# A nanobody at the surface of a DUF4249 protein

The target was a DUF4249 family protein from Flavobacteriaceae.

Target sequence: MLKKITAMKRVLLILLAPLLMATQCEDDFVDSGFETTYLIQNDTNDDLFLLENGQFTTIVARTLVPIASDLNPDTEPIRPSQTVALTHIKLYRSQGGDFILVYQQDPINDESWDFEEPESNRFEYTLTITDTVIDGG

Starting nanobody, numbered sequentially along the chain: QVQLQESGGGLVQAGGSLRLSCAASGNIFSLFVMGWYRQAPGKEREFVAAINIFGKTVYADSVKGRFTISRDNAKNTVYLQMNSLKPEDTAVYYCASHSGRYWGQGTQVTVSS

Every structure and binding outcome here came from computation, and none from measurement.

## CDR2 and its flank

We began with V58A in the binder's CDR2, where the valine lay against target G33 and P73. Predicted binding improved over the starting design. The binder settled differently, with the alanine against target F34 and L71, so a smaller side chain may have allowed a better seating. V58A became our baseline.

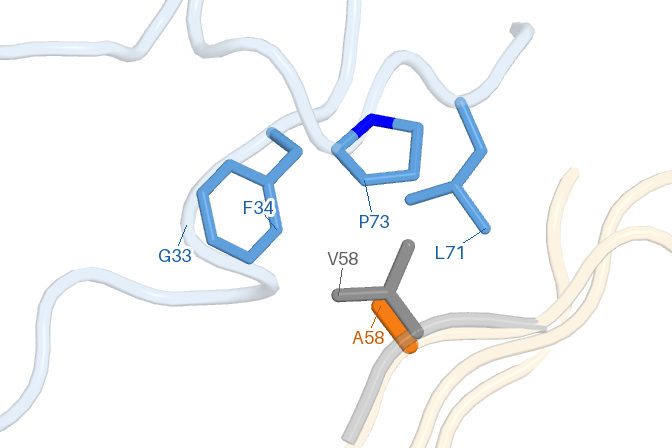
Binder V58A near target G33, F34, L71 and P73, with the old side chain gray, the new one orange and the target's residues blue. Here and below, any dashes link polar atoms that lie close in one sampled model; the text follows the consensus of the predictions, so the two can differ.

The next step was F54S, also in CDR2, where the ring rested on target V84. Per the model, it probably enhanced recognition of the target. The serine only grazed V84, so the contacts offered no clear explanation, though a small polar group may suit this spot if it is largely exposed to water. We carried F54S forward.

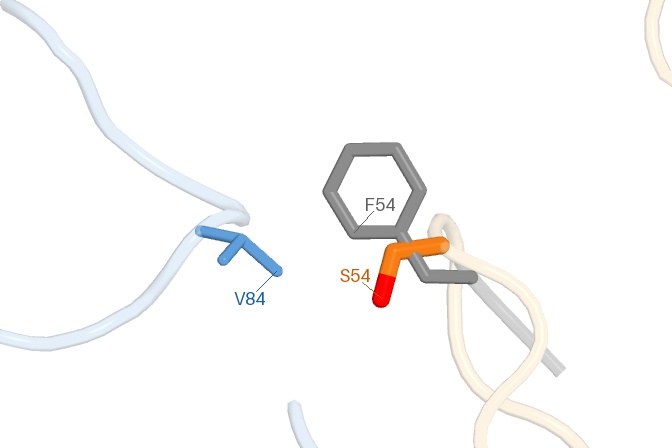
Binder F54S beside target V84.

## CDR1 and the target strand

F32Y added a hydroxyl to a CDR1 ring that lay across target P66, I67 and A68. As a variant of the baseline, it was predicted to be a far weaker binder. The tyrosine kept I67 and A68 and formed a hydrogen bond to the P66 backbone, but binder I53 lost touch with target A85. Perhaps the hydroxyl could not fit without disturbing the neighboring packing. F32 stayed.

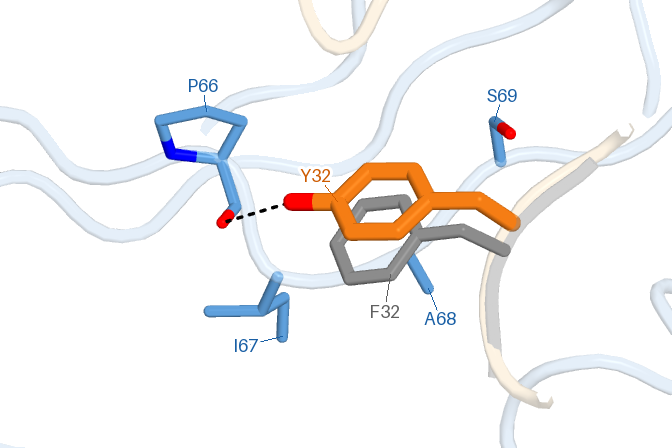
Binder F32Y against target P66, I67, A68 and S69.

## The edge of CDR2

T57S took a methyl group from a binder residue that only brushed target L71. Predicted affinity remained about level with the baseline. Although the binder moved, the serine brushed L71 just as lightly, suggesting that the methyl contributed little. We kept the threonine.

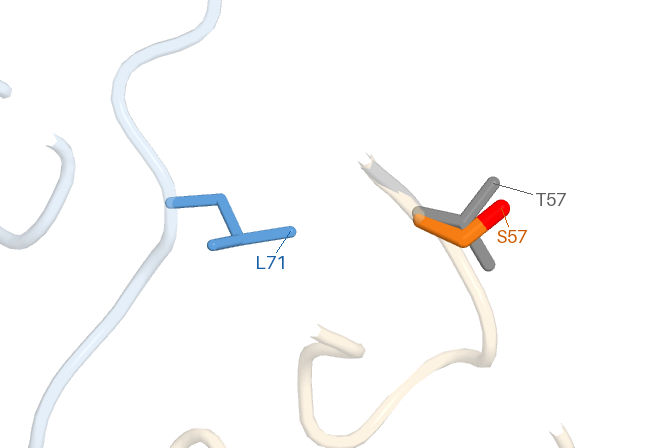
Binder T57S near target L71, with the old binder laid onto the new pose.

## CDR1, with CDR3 alongside

Then came two mutations together, L31K and H98G. In CDR1, L31 touched target E52 and A68 and shared a backbone-to-backbone hydrogen bond with S69; in CDR3, H98 hardly reached target E35. Computed binding improved over the baseline.

The lysine kept the leucine's contacts, adding a salt bridge to target E52 and a hydrogen bond to the A85 backbone. G98 skimmed target P66, and binder F32 gained contact with target S69. A positive group beside a glutamate made chemical sense, but this step alone could not divide the credit. Both mutations joined the baseline.

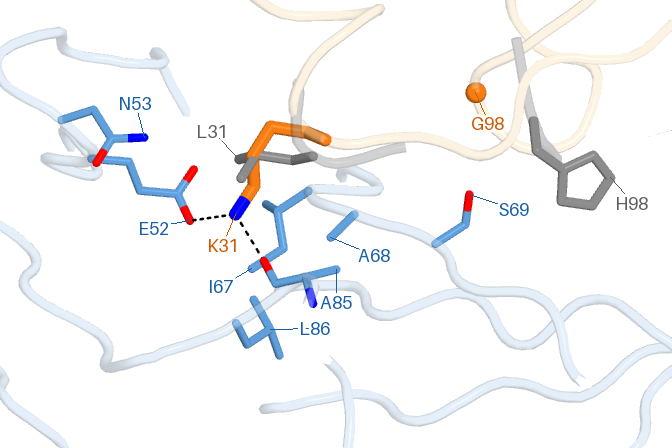
Binder L31K and H98G, with target E52, A68, S69 and A85 among the residues drawn.

F32D put an aspartate in place of the binder ring, which now covered target P66 through S69. The model indicated that this probably impaired recognition severely. The aspartate made only glancing contact with A68 and S69, and binder S99 lost its hold on target T37 while gaining a backbone hydrogen bond to E35. A short, charged group was presumably a poor cover for this mostly nonpolar stretch. We left it behind.

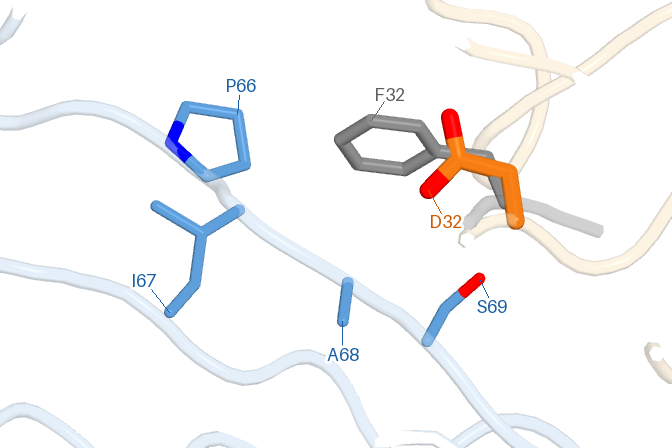
Binder F32D facing target P66, I67, A68 and S69.

K31R exchanged one positive residue for another, where the binder's lysine paired with target E52, touched A68, and bonded to the backbones of S69 and A85. This variant was expected to bind more weakly than the baseline. Arginine preserved all those interactions, and new ones appeared elsewhere, including a salt bridge from binder R101 to target E124. Binder F32, however, lost target S69. The bulkier head may have nudged the loop, but the contacts did not settle the matter. Lysine stayed.

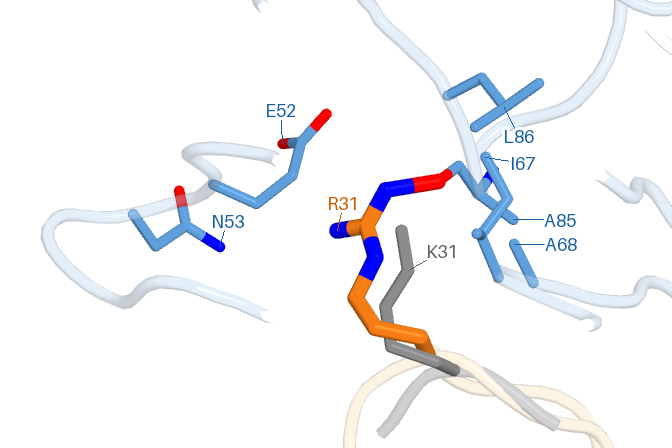
Binder K31R near target E52, A68, A85 and L86.

With F32L, the binder's aromatic ring over target P66 through S69 became a branched hydrophobic side chain. Predicted affinity fell far below the baseline. Leucine held only A68, and the binder shifted, making new contacts that included binder N27 with target T57. Hydrophobicity alone was apparently insufficient, and the ring's broad, flat shape seemed to matter. We kept F32.

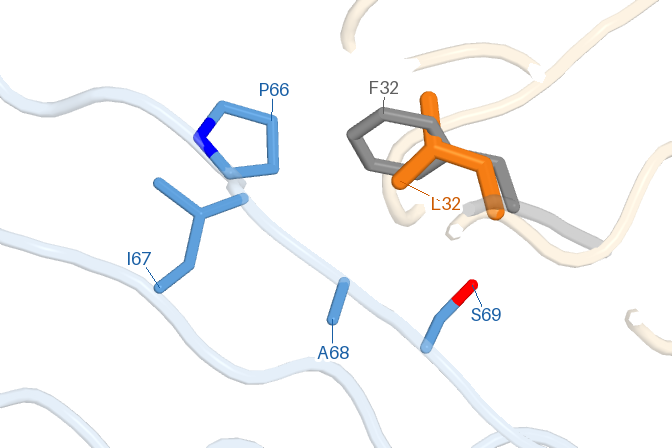
Binder F32L opposite target P66, I67, A68 and S69.

K31V replaced the binder lysine that reached target E52 and A85 with a short, uncharged residue. Modelled binding held roughly steady against the baseline. Valine retained only target A68 and the backbone bond to S69, while the binder repositioned and its A50 met target F34. That rearrangement may have compensated; either way, the salt bridge looked dispensable. The baseline kept its lysine.

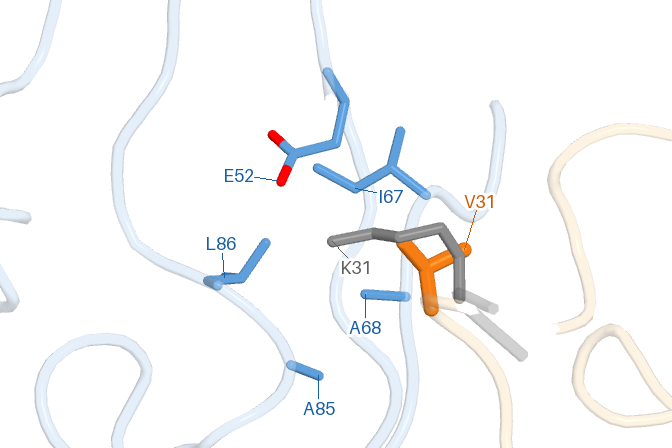
Binder K31V near target E52, A68 and A85.

## CDR2 at target V84 and A85

I53S changed the binder isoleucine that nestled against target V84 and A85. According to the model, it probably impaired recognition. Serine scarcely reached either residue, and as the binder moved, its F32 lost target S69 and its S99 lost close packing with target T37. Unlike neighboring position 54, this one seemed to need nonpolar bulk. We kept I53.

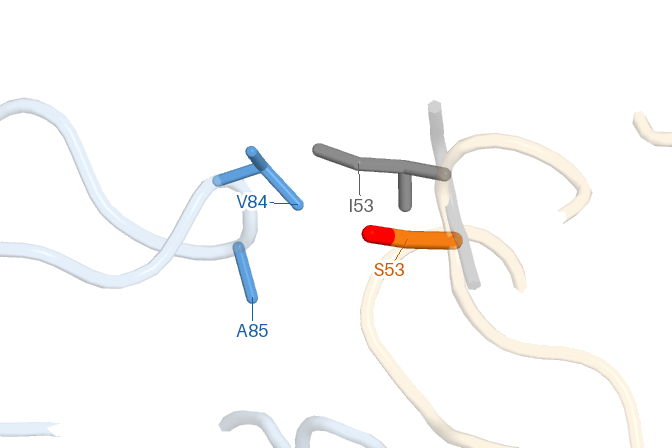
Binder I53S beside target V84 and A85.

## CDR1 beside target E52 and P66

K31L restored the binder's original leucine, with G98 still present, where lysine had bonded to target E52 and the A85 backbone. The variant was predicted to be a weaker binder than the baseline. Leucine kept its contacts with E52, A68 and S69 but lost both side-chain bonds, and binder F32 let go of S69.

This isolated a benefit of lysine over leucine. Yet charge could not be the whole story, since arginine had fared worse and valine about the same. Fit within the loop probably mattered too. K31 remained.

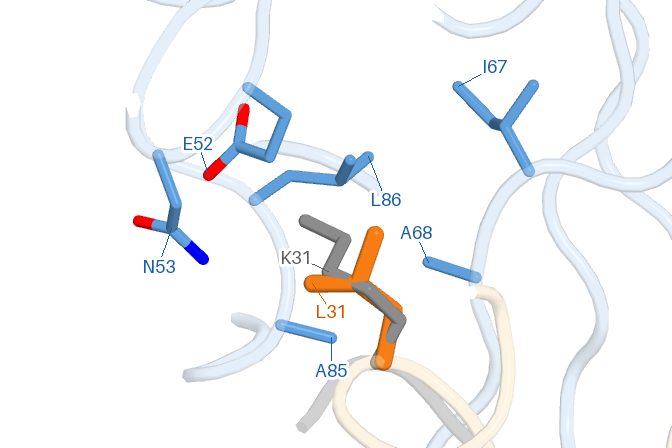
Binder K31L near target E52, A68, A85 and L86.

The next step combined F32L and G98Y, at the binder ring spanning target P66 through S69 and the glycine skimming P66. Computed affinity was greatly diminished versus the baseline. The tyrosine lay against target T37 and P66, but leucine again held only A68, and in the shifted complex binder S99 lost T37. F32L alone had also cost a great deal, so we could say only that the new ring failed to make up for it. Neither mutation was kept.

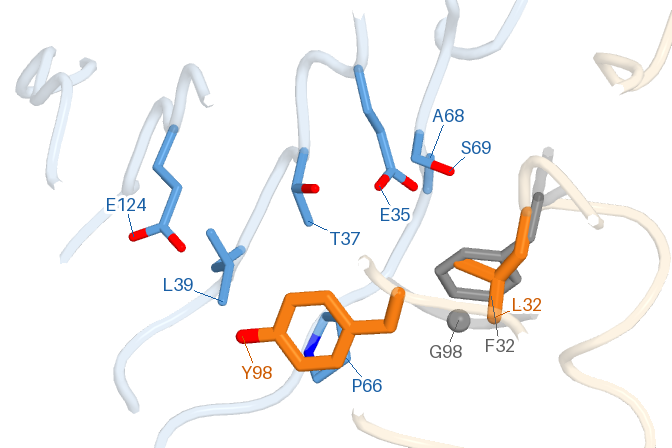
Binder F32L and G98Y, with target T37, P66, A68 and S69 among the residues drawn.

## The far end of CDR2

Y59F removed a hydroxyl from a binder residue with no consistent target contact. Predicted binding stayed close to the baseline. The phenylalanine found no lasting partner either, although binder A50 picked up target L71. The hydroxyl probably had little role in the interface, and we retained Y59.

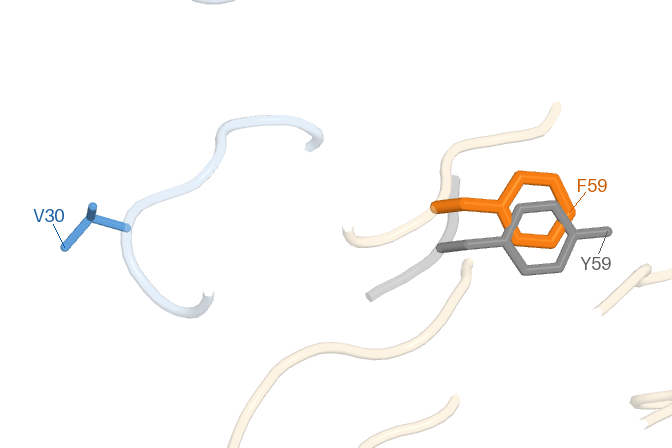
Binder Y59F with target V30.

## Across the three loops

We then paired K31L with R101Y. The binder's lysine bridged to target E52, and its CDR3 arginine leaned on target P66. Per the model, the pair probably weakened recognition. In a shifted pose, tyrosine touched target T37, L39 and P66 and hydrogen-bonded to E124, while leucine again lacked the lysine's side-chain bonds. K31L could plausibly account for the decline by itself, leaving R101Y's own effect unknown. We adopted neither.

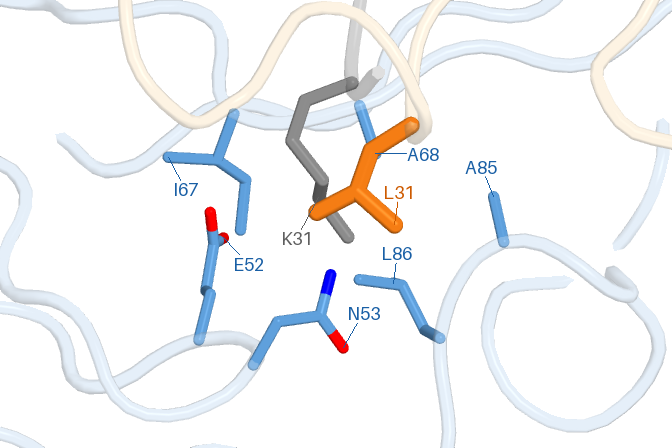
Binder K31L near target E52, A68 and A85.

V33P altered a CDR1 valine that touched target E35, S69, D70 and L71 and hydrogen-bonded through its backbone to S69. As a variant of the baseline, it was a far weaker binder in the prediction. Proline still touched S69 through L71, but the hydrogen bond and the E35 contact disappeared, the binder moved, and its S99 lost target T37. Proline has no backbone NH to donate and constrains the chain, which probably spoiled the pairing with the target strand. V33 stayed.

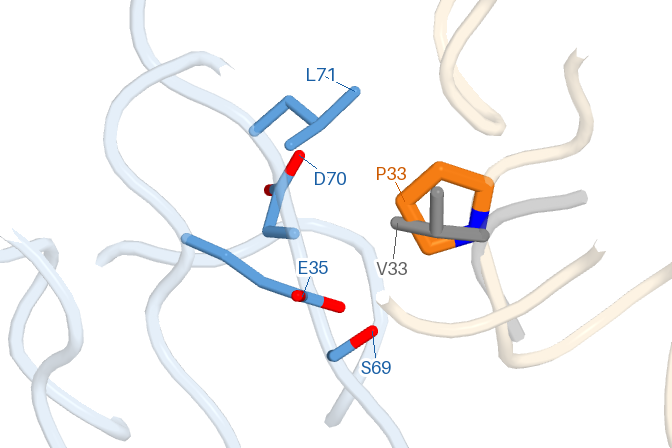
Binder V33P against target E35, S69, D70 and L71.

F32L and Y59F together changed the binder ring covering target P66 through S69 and the tyrosine that lacked a steady partner. Expected affinity dropped far below the baseline. Leucine once more held only A68, F59 found no regular contact, and the binder shifted to bring its N27 and I28 against target T57. Given the two single mutations, F32L was the likely cause. The baseline stood.

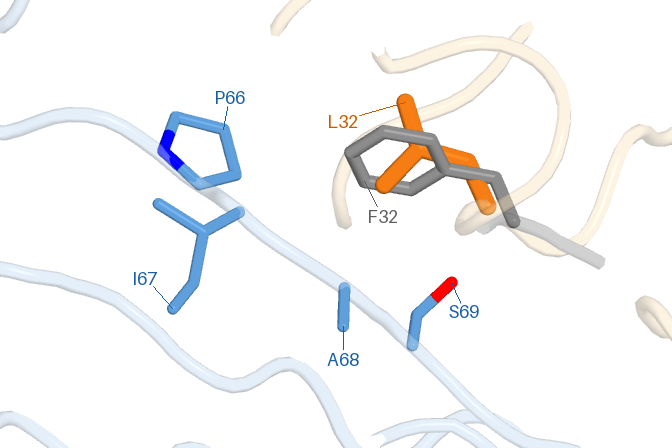
Binder F32L facing target P66, I67, A68 and S69.

## The whole interface

The best design carried V58A, F54S, L31K and H98G. It was predicted to bind far better than the starting nanobody, with a confidently modelled interface.

Final sequence: QVQLQESGGGLVQAGGSLRLSCAASGNIFSKFVMGWYRQAPGKEREFVAAINISGKTAYADSVKGRFTISRDNAKNTVYLQMNSLKPEDTAVYYCASGSGRYWGQGTQVTVSS

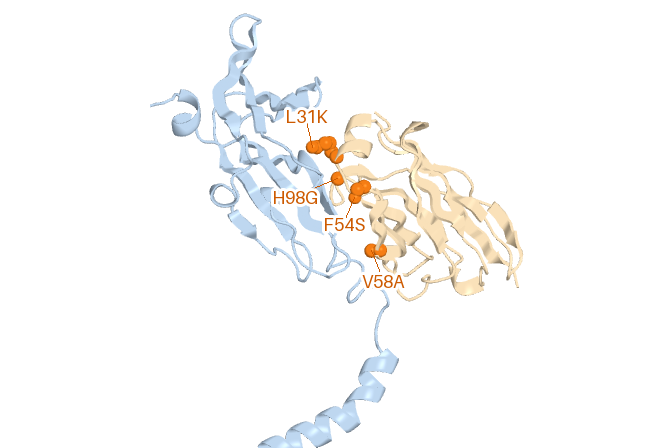
The final complex, with the target pale blue, the binder pale orange and the side chains that differ from the start as orange spheres.

So what did this target want? Above all, the predictions favored CDR1 lying along the target strand from P66 to L71. That meant phenylalanine at binder position 32, and a residue such as valine at 33 that could bond through its backbone to target S69. At 31 they favored lysine facing target E52, with valine about as good.

In CDR2, they favored nonpolar bulk at 53 against target V84 and A85, a small serine at 54, and alanine at 58 beside target L71. Binder positions 57 and 59 tolerated conservative changes. Binder N52 and S99 supplied hydrogen bonds to target D70 and T37, but their importance went untested, and glycine at 98 was never assessed alone.

The predictions argued against tyrosine, aspartate or leucine at binder position 32, proline at 33, serine at 53, and arginine or leucine at 31. New contacts elsewhere never made up for losing the phenylalanine on that strand.